Side-chain swaps in a minibinder against an ArnR1-like protein

The binder covers a largely helical surface of an ArnR1-like winged helix-turn-helix domain-containing protein from Nitrososphaerota. The patch takes in the aromatic and aliphatic face of the C-terminal helix, the tail beyond it and a basic stretch near the N-terminus.

Target sequence: MRQEKRHKLQLFYEILCAIEDDAAHNEVARPTHVQHSTRLSYDKMMNHFSELEEKGMIHRVSGLVAITAKGRKFVEQYDELTRLIESAGL

Starting minibinder, 87 residues: MSRYELLARAKRGGVKSIRLRLEKEDGTVVELTYAKGELTASENVSRELLSLFREFARFFDDAKDDIVDFFLMIMEIVSKRGSIEVN

Predicted complex (target, then binder):
């Protein structure tokens, strides 16, 4: 019923992860899969796609979406940051 | 101040600095501060962790509302043992 509001950076991370998961075989991901995985409305997801593309983290291809090298780096840095914060006892 | 109010204030350009105070279980306090485009930390934050904070912040150093989201993300990871102060 209720969805916890996620911060913009957490949403970016989840969207990029969903793109990577769906793109495993074809290098592109379906927006409908990303929408389901992230539990976003279509309009909100498309707004985030626009921002991610503007930041160079995704690339749109004929109604599909691909993660870029910069997007992969963001995911890796997000994972490392959360790991170190937790290990530091913060 | 709520995260919604923090984001609204940052969007209007009213944030000059942000300070995040985190309390460890042993009662020690660590601080992160973003001001004038620089991220600094109290002495009890390891150089490795501060370096990683700085690397990650470079994704968003051109937009002050993104740095507020960064600090809010840190608070979520720390599970509410902190507070955020905005000037």

All structures and binding outcomes here come from computation, and none has been measured. Swaps are always in the binder, whose second and third helices supply most contacts.

The first design combines p.Glu55Asp and p.Phe56His in helix 2 and is disfavored by the calculation, so the start remains the running best. Glu55 hydrogen-bonds to target Gln77, and Phe56 lies against target Phe74, Gln77, Tyr78 and Leu81. The variant has no reliable placement; a shorter acid and a more polar ring may both fit poorly here.

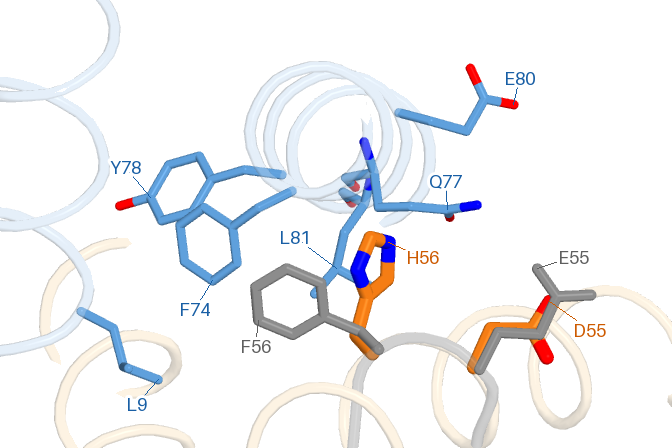
Swaps p.Phe56His and p.Glu55Asp overlaid on the earlier pose near target Phe74, Gln77, Tyr78 and Leu81, with old side chains gray, new ones orange and target residues blue. In every panel, a dashed line is a polar contact in that particular model; some don't hold up in repeat predictions, and the text doesn't count them.

With p.Tyr4Glu and p.Asp66Gln, the modelled interface improves greatly, and both swaps carry forward. In helix 3, Asp66 forms a salt bridge with target Lys8 but sits near target Glu51. Neutral glutamine still touches that lysine and plausibly relieves the repulsion. In helix 1, Tyr4 grazes target Lys5, while Glu4 finds no consistent partner. Neither swap can be credited alone.

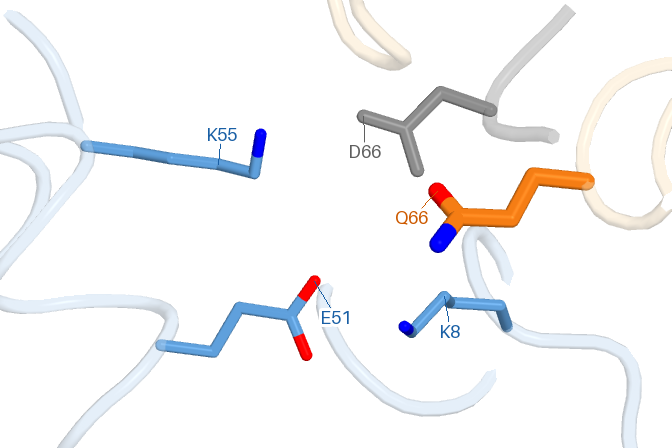
Swap p.Asp66Gln beside target Lys8, Glu51 and Lys55.

The swap p.Phe53Met is predicted to be beneficial and joins the running best. The helix 2 phenylalanine rests against target Leu81 and Ile85, whereas methionine only brushes the leucine. Binder Leu49 now reaches target Ile85, and binder Leu22 meets target Leu90, so the flexible side chain may let its neighbors settle.

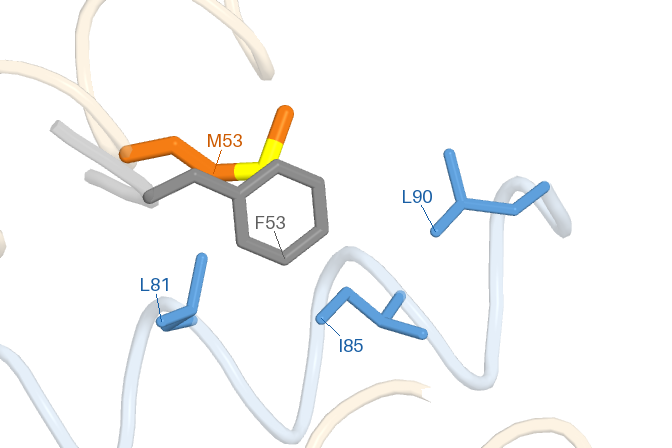
Swap p.Phe53Met with target Leu81, Ile85 and Leu90.

Pairing p.Glu4Trp with p.Asp69Glu is predicted to be neutral, and neither is kept. In the running best, Glu4 now forms a salt bridge with target Lys5, which tryptophan gives up. In helix 3, Glu69 retains contact with target Leu9 and adds a hydrogen bond to the backbone of target Lys8. Loss and gain may cancel.

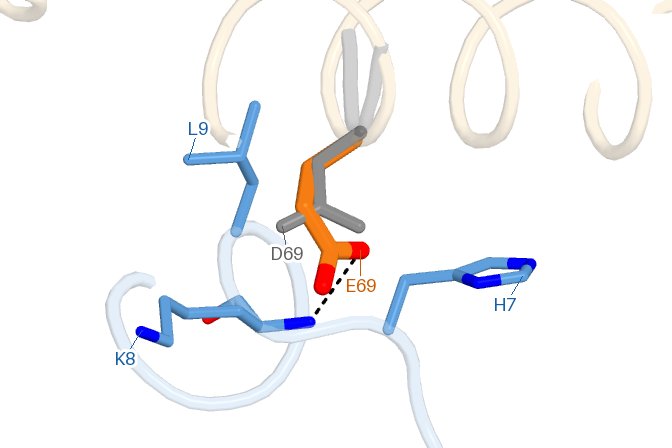
Swap p.Asp69Glu beside target His7, Lys8 and Leu9.

The design with p.Asp69Val and p.Glu76Ile is strongly disfavored and is dropped. In helix 3, Asp69 touches target Leu9 and Glu76 skims target His7; with both replaced, the binder's position is uncertain. Branched hydrocarbons probably suit this basic stretch less well than acids that can accept hydrogen bonds.

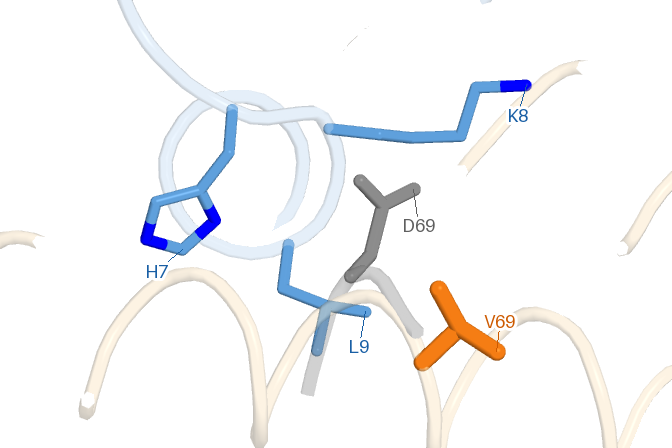
Swap p.Asp69Val overlaid on the earlier pose near target His7, Lys8 and Leu9.

Together, p.Val30Glu and p.Leu49Ile are favored by the calculation and give a new running best. Position 30, on strand 2, touches target Leu90 with either side chain. In helix 2, Leu49 contacts target Leu84, Ile85 and Leu90, while isoleucine keeps only the last. The benefit may arise elsewhere: binder Ser46 gains a backbone-to-backbone hydrogen bond with target Leu90, and binder Asp61 a salt bridge with target Lys55.

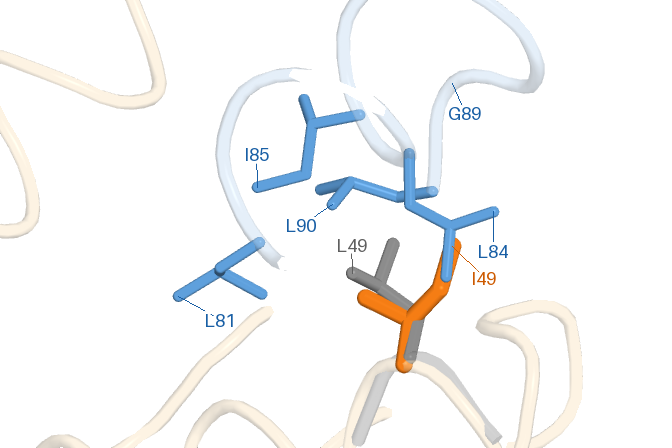
Swap p.Leu49Ile among target Leu84, Ile85 and Leu90.

Under p.Phe59Met and p.Phe60His, the modelled interface deteriorates sharply, and the running best stands. In helix 2, Phe59 spans target Met57, Lys70, Lys73, Phe74 and Gln77, while Phe60 covers target Leu9. No dependable complex emerges, suggesting that at least one of these large nonpolar rings is needed.

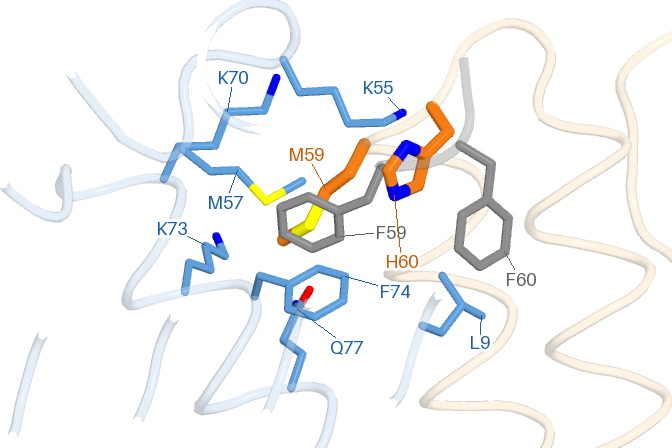
Swaps p.Phe59Met and p.Phe60His overlaid on the earlier pose near target Leu9, Met57 and Phe74.

Combining p.Arg3Ala and p.Leu52Phe is predicted to be highly deleterious, so both are set aside. Arg3 in helix 1 lightly touches target Lys5, Arg6 and His7, and Leu52 in helix 2 leans on target Glu80. The variant cannot be placed with confidence. The ring may crowd the target helix, though losing arginine could also matter.

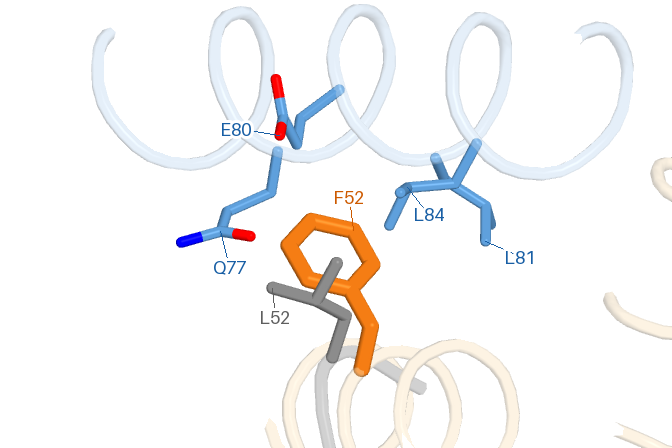
Swap p.Leu52Phe facing target Gln77, Glu80, Leu81 and Leu84.

The calculation strongly disfavors p.Phe56Tyr, and phenylalanine stays. Tyrosine keeps the contacts with target Phe74, Gln77 and Tyr78 but loses target Leu81, and binder Asp61 loses its salt bridge. The added hydroxyl is probably hard to accommodate in this mostly nonpolar site.

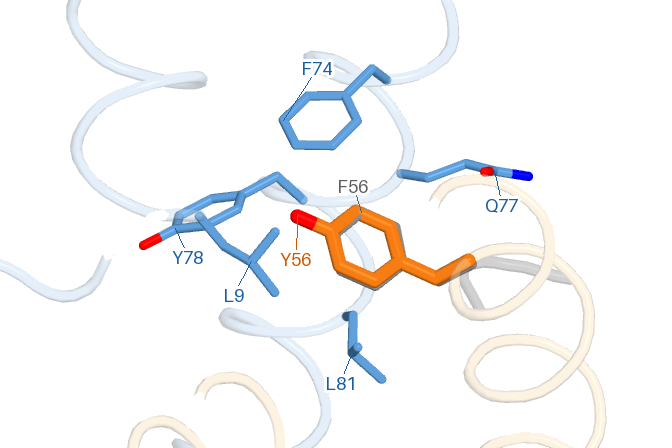
Swap p.Phe56Tyr among target Phe74, Gln77, Tyr78 and Leu81.

The loop swap p.Asn44Leu is predicted to be severely deleterious and is discarded. Asn44 makes only glancing contact with target Leu90, yet the leucine variant has no trustworthy placement. The contacts do not explain this result.

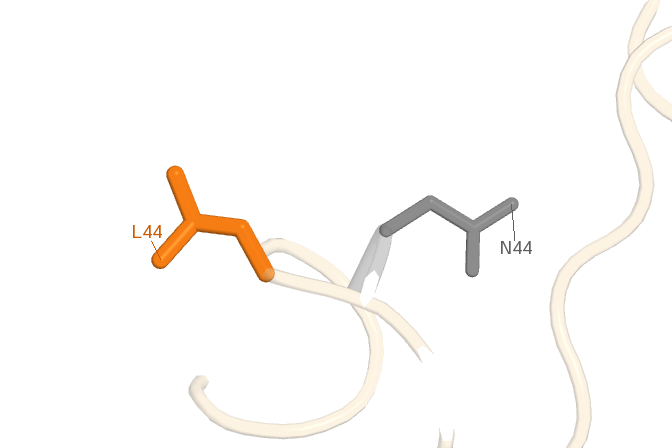
Swap p.Asn44Leu overlaid on the earlier pose, with no target residue close enough to draw.

With p.Val45Pro and p.Glu76Asn, the modelled interface deteriorates greatly, and neither carries forward. Loop residue Val45 lies against target Leu90, and Glu76 now hydrogen-bonds to target His7. The variant's contacts are uncertain. Proline may distort the loop, or the shorter, neutral asparagine may miss the histidine.

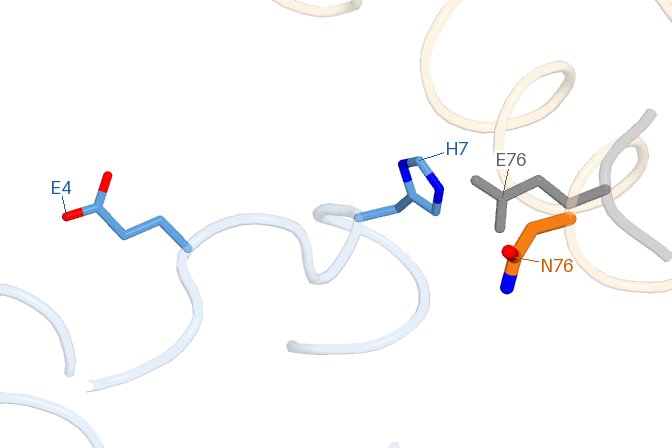
Swap p.Glu76Asn near target Glu4 and His7.

The design carrying p.Glu55Leu and p.Asp69Leu is heavily disfavored, leaving the running best unchanged. Glu55 hydrogen-bonds to target Gln77, and Asp69 now does so to the backbone of target Lys8 and Leu9. Leucine side chains can make none of these bonds, which may be why no convincing complex forms.

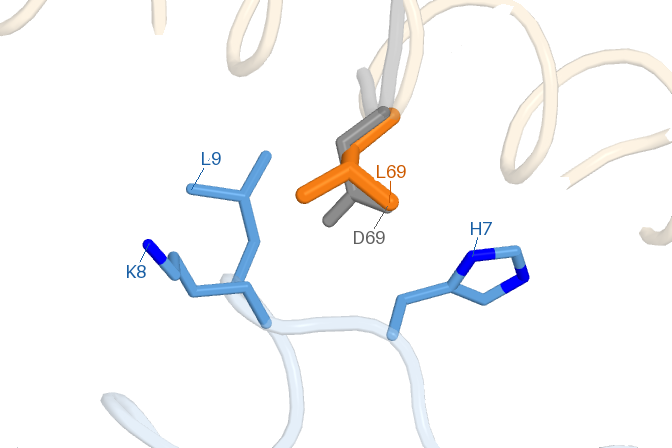
Swap p.Asp69Leu overlaid on the earlier pose near target His7, Lys8 and Leu9.

On its own, p.Glu55Leu is predicted to be highly deleterious and is not kept. Placement is again unreliable, plausibly because the hydrogen bond to target Gln77 is gone. This swap could therefore account for the preceding result, leaving the effect of leucine at binder position 69 unresolved.

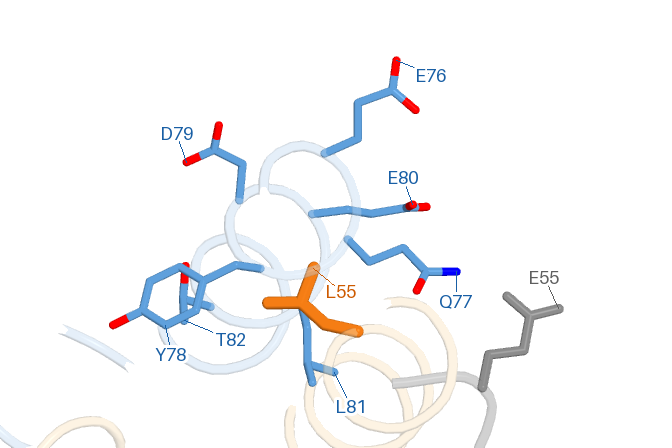
Swap p.Glu55Leu overlaid on the earlier pose near target Gln77, Glu80 and Leu81.

The calculation disfavors p.Leu52Val, so leucine remains. Valine adds target Leu81 and Leu84 to the existing contact with target Glu80, but binder Glu55 loses its hydrogen bond to target Gln77. The extra packing apparently does not repay that loss, and valine also tends to suit helices less well.

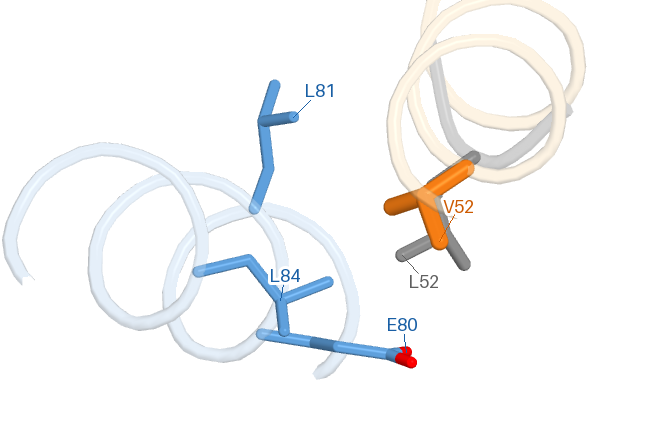
Swap p.Leu52Val facing target Glu80, Leu81 and Leu84.

When p.Phe70Leu and p.Ile77Gly enter helix 3, the modelled interface deteriorates steeply, and both are dropped. Phe70 bridges target Leu9 and Leu81, while Ile77 covers target Thr82, Ile85 and Glu86. Their replacements merely graze target Leu9 and Ile85, respectively. Lost nonpolar bulk is a likely cause, and glycine may also loosen the helix.

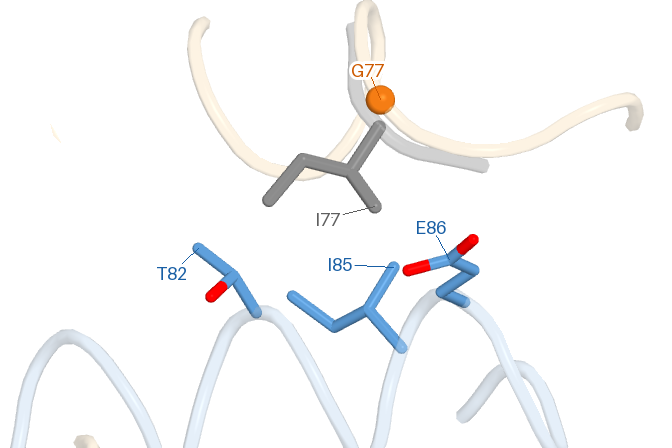
Swap p.Ile77Gly beside target Thr82, Ile85 and Glu86.

The pair p.Met53Ile and p.Met73Trp is strongly disfavored and goes no further. Met53 now rests against target Leu81, and Met73 in helix 3 against target Tyr78. The variant finds no well-defined position, perhaps because a branched or bulky side chain cannot fit where methionine bends.

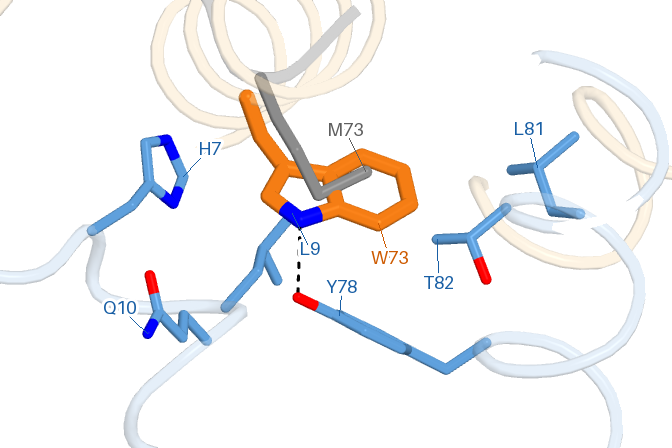
Swap p.Met73Trp near target His7, Leu9 and Tyr78.

Introducing p.Val45Trp with p.Met53Leu is predicted to be very deleterious, and the running best holds. The two positions keep their respective partners, target Leu90 and Leu81. However, target Leu90 loses its contact with binder Leu22 and its backbone hydrogen bond with binder Ser46. Tryptophan may displace the target's tail, though the swaps are not tested separately.

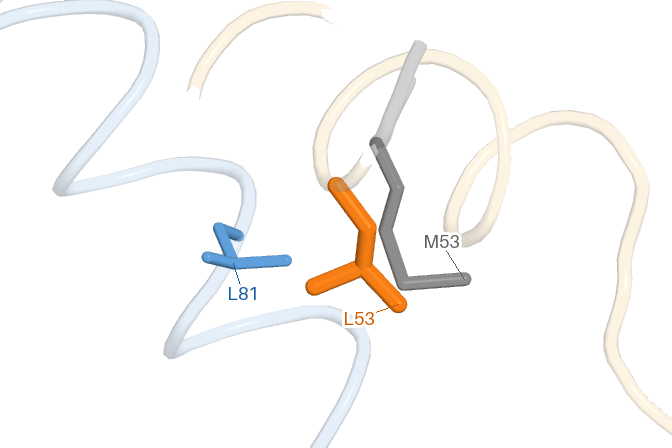
Swap p.Met53Leu beside target Leu81.

After p.Met73Ser, the modelled interface deteriorates greatly, so methionine is retained. Serine touches target His7 and Leu9 instead of target Tyr78, while binder Ser46 and Asp69 lose hydrogen bonds to the backbone of target Leu90 and Leu9, respectively. Methionine's reach may help seat the whole binder.

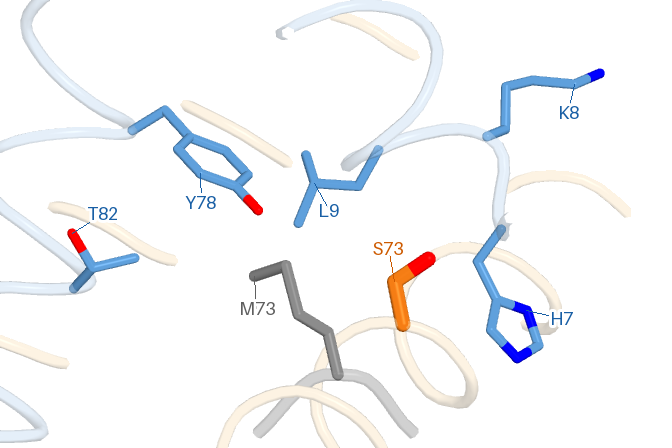
Swap p.Met73Ser near target His7, Leu9 and Tyr78.

The best design overall carries p.Tyr4Glu, p.Val30Glu, p.Leu49Ile, p.Phe53Met and p.Asp66Gln. It is strongly favored over the start, and its interface is predicted with confidence.

Final sequence: MSREELLARAKRGGVKSIRLRLEKEDGTVEELTYAKGELTASENVSREILSLMREFARFFDDAKDQIVDFFLMIMEIVSKRGSIEVN

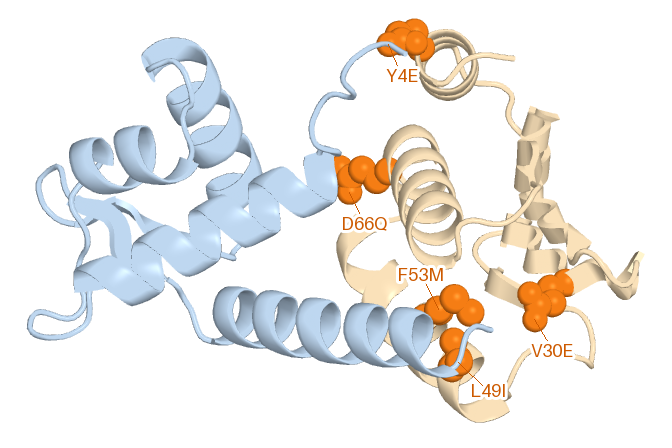
The final complex, with the target pale blue, the binder pale orange and side chains that differ from the start as orange spheres.

Against this target, the predictions favor a nonpolar center. Phenylalanines at binder positions 56, 59, 60 and 70 cover target Leu9, Phe74, Tyr78 and Leu81, supported by flexible methionines at 53 and 73, leucine at 52 and isoleucine at 77. Binder Leu22, Val45, Ile49 and Ile74 gather around target Leu90, whose backbone pairs with binder Ser46. Several of these preferences rest only on paired swaps or modelled contacts.

At the rim, the predictions favor polar partners: binder Glu55 for target Gln77, binder Asp69 and Glu76 for the target's His7 to Leu9 stretch, binder Asp61 for target Lys55, and neutral binder Gln66, which ends up hydrogen-bonded to target Glu51 and Lys55. They argue against making the rim acids hydrophobic, adding a hydroxyl to the ring at 56, shrinking the central side chains or disturbing the loop at 44 and 45.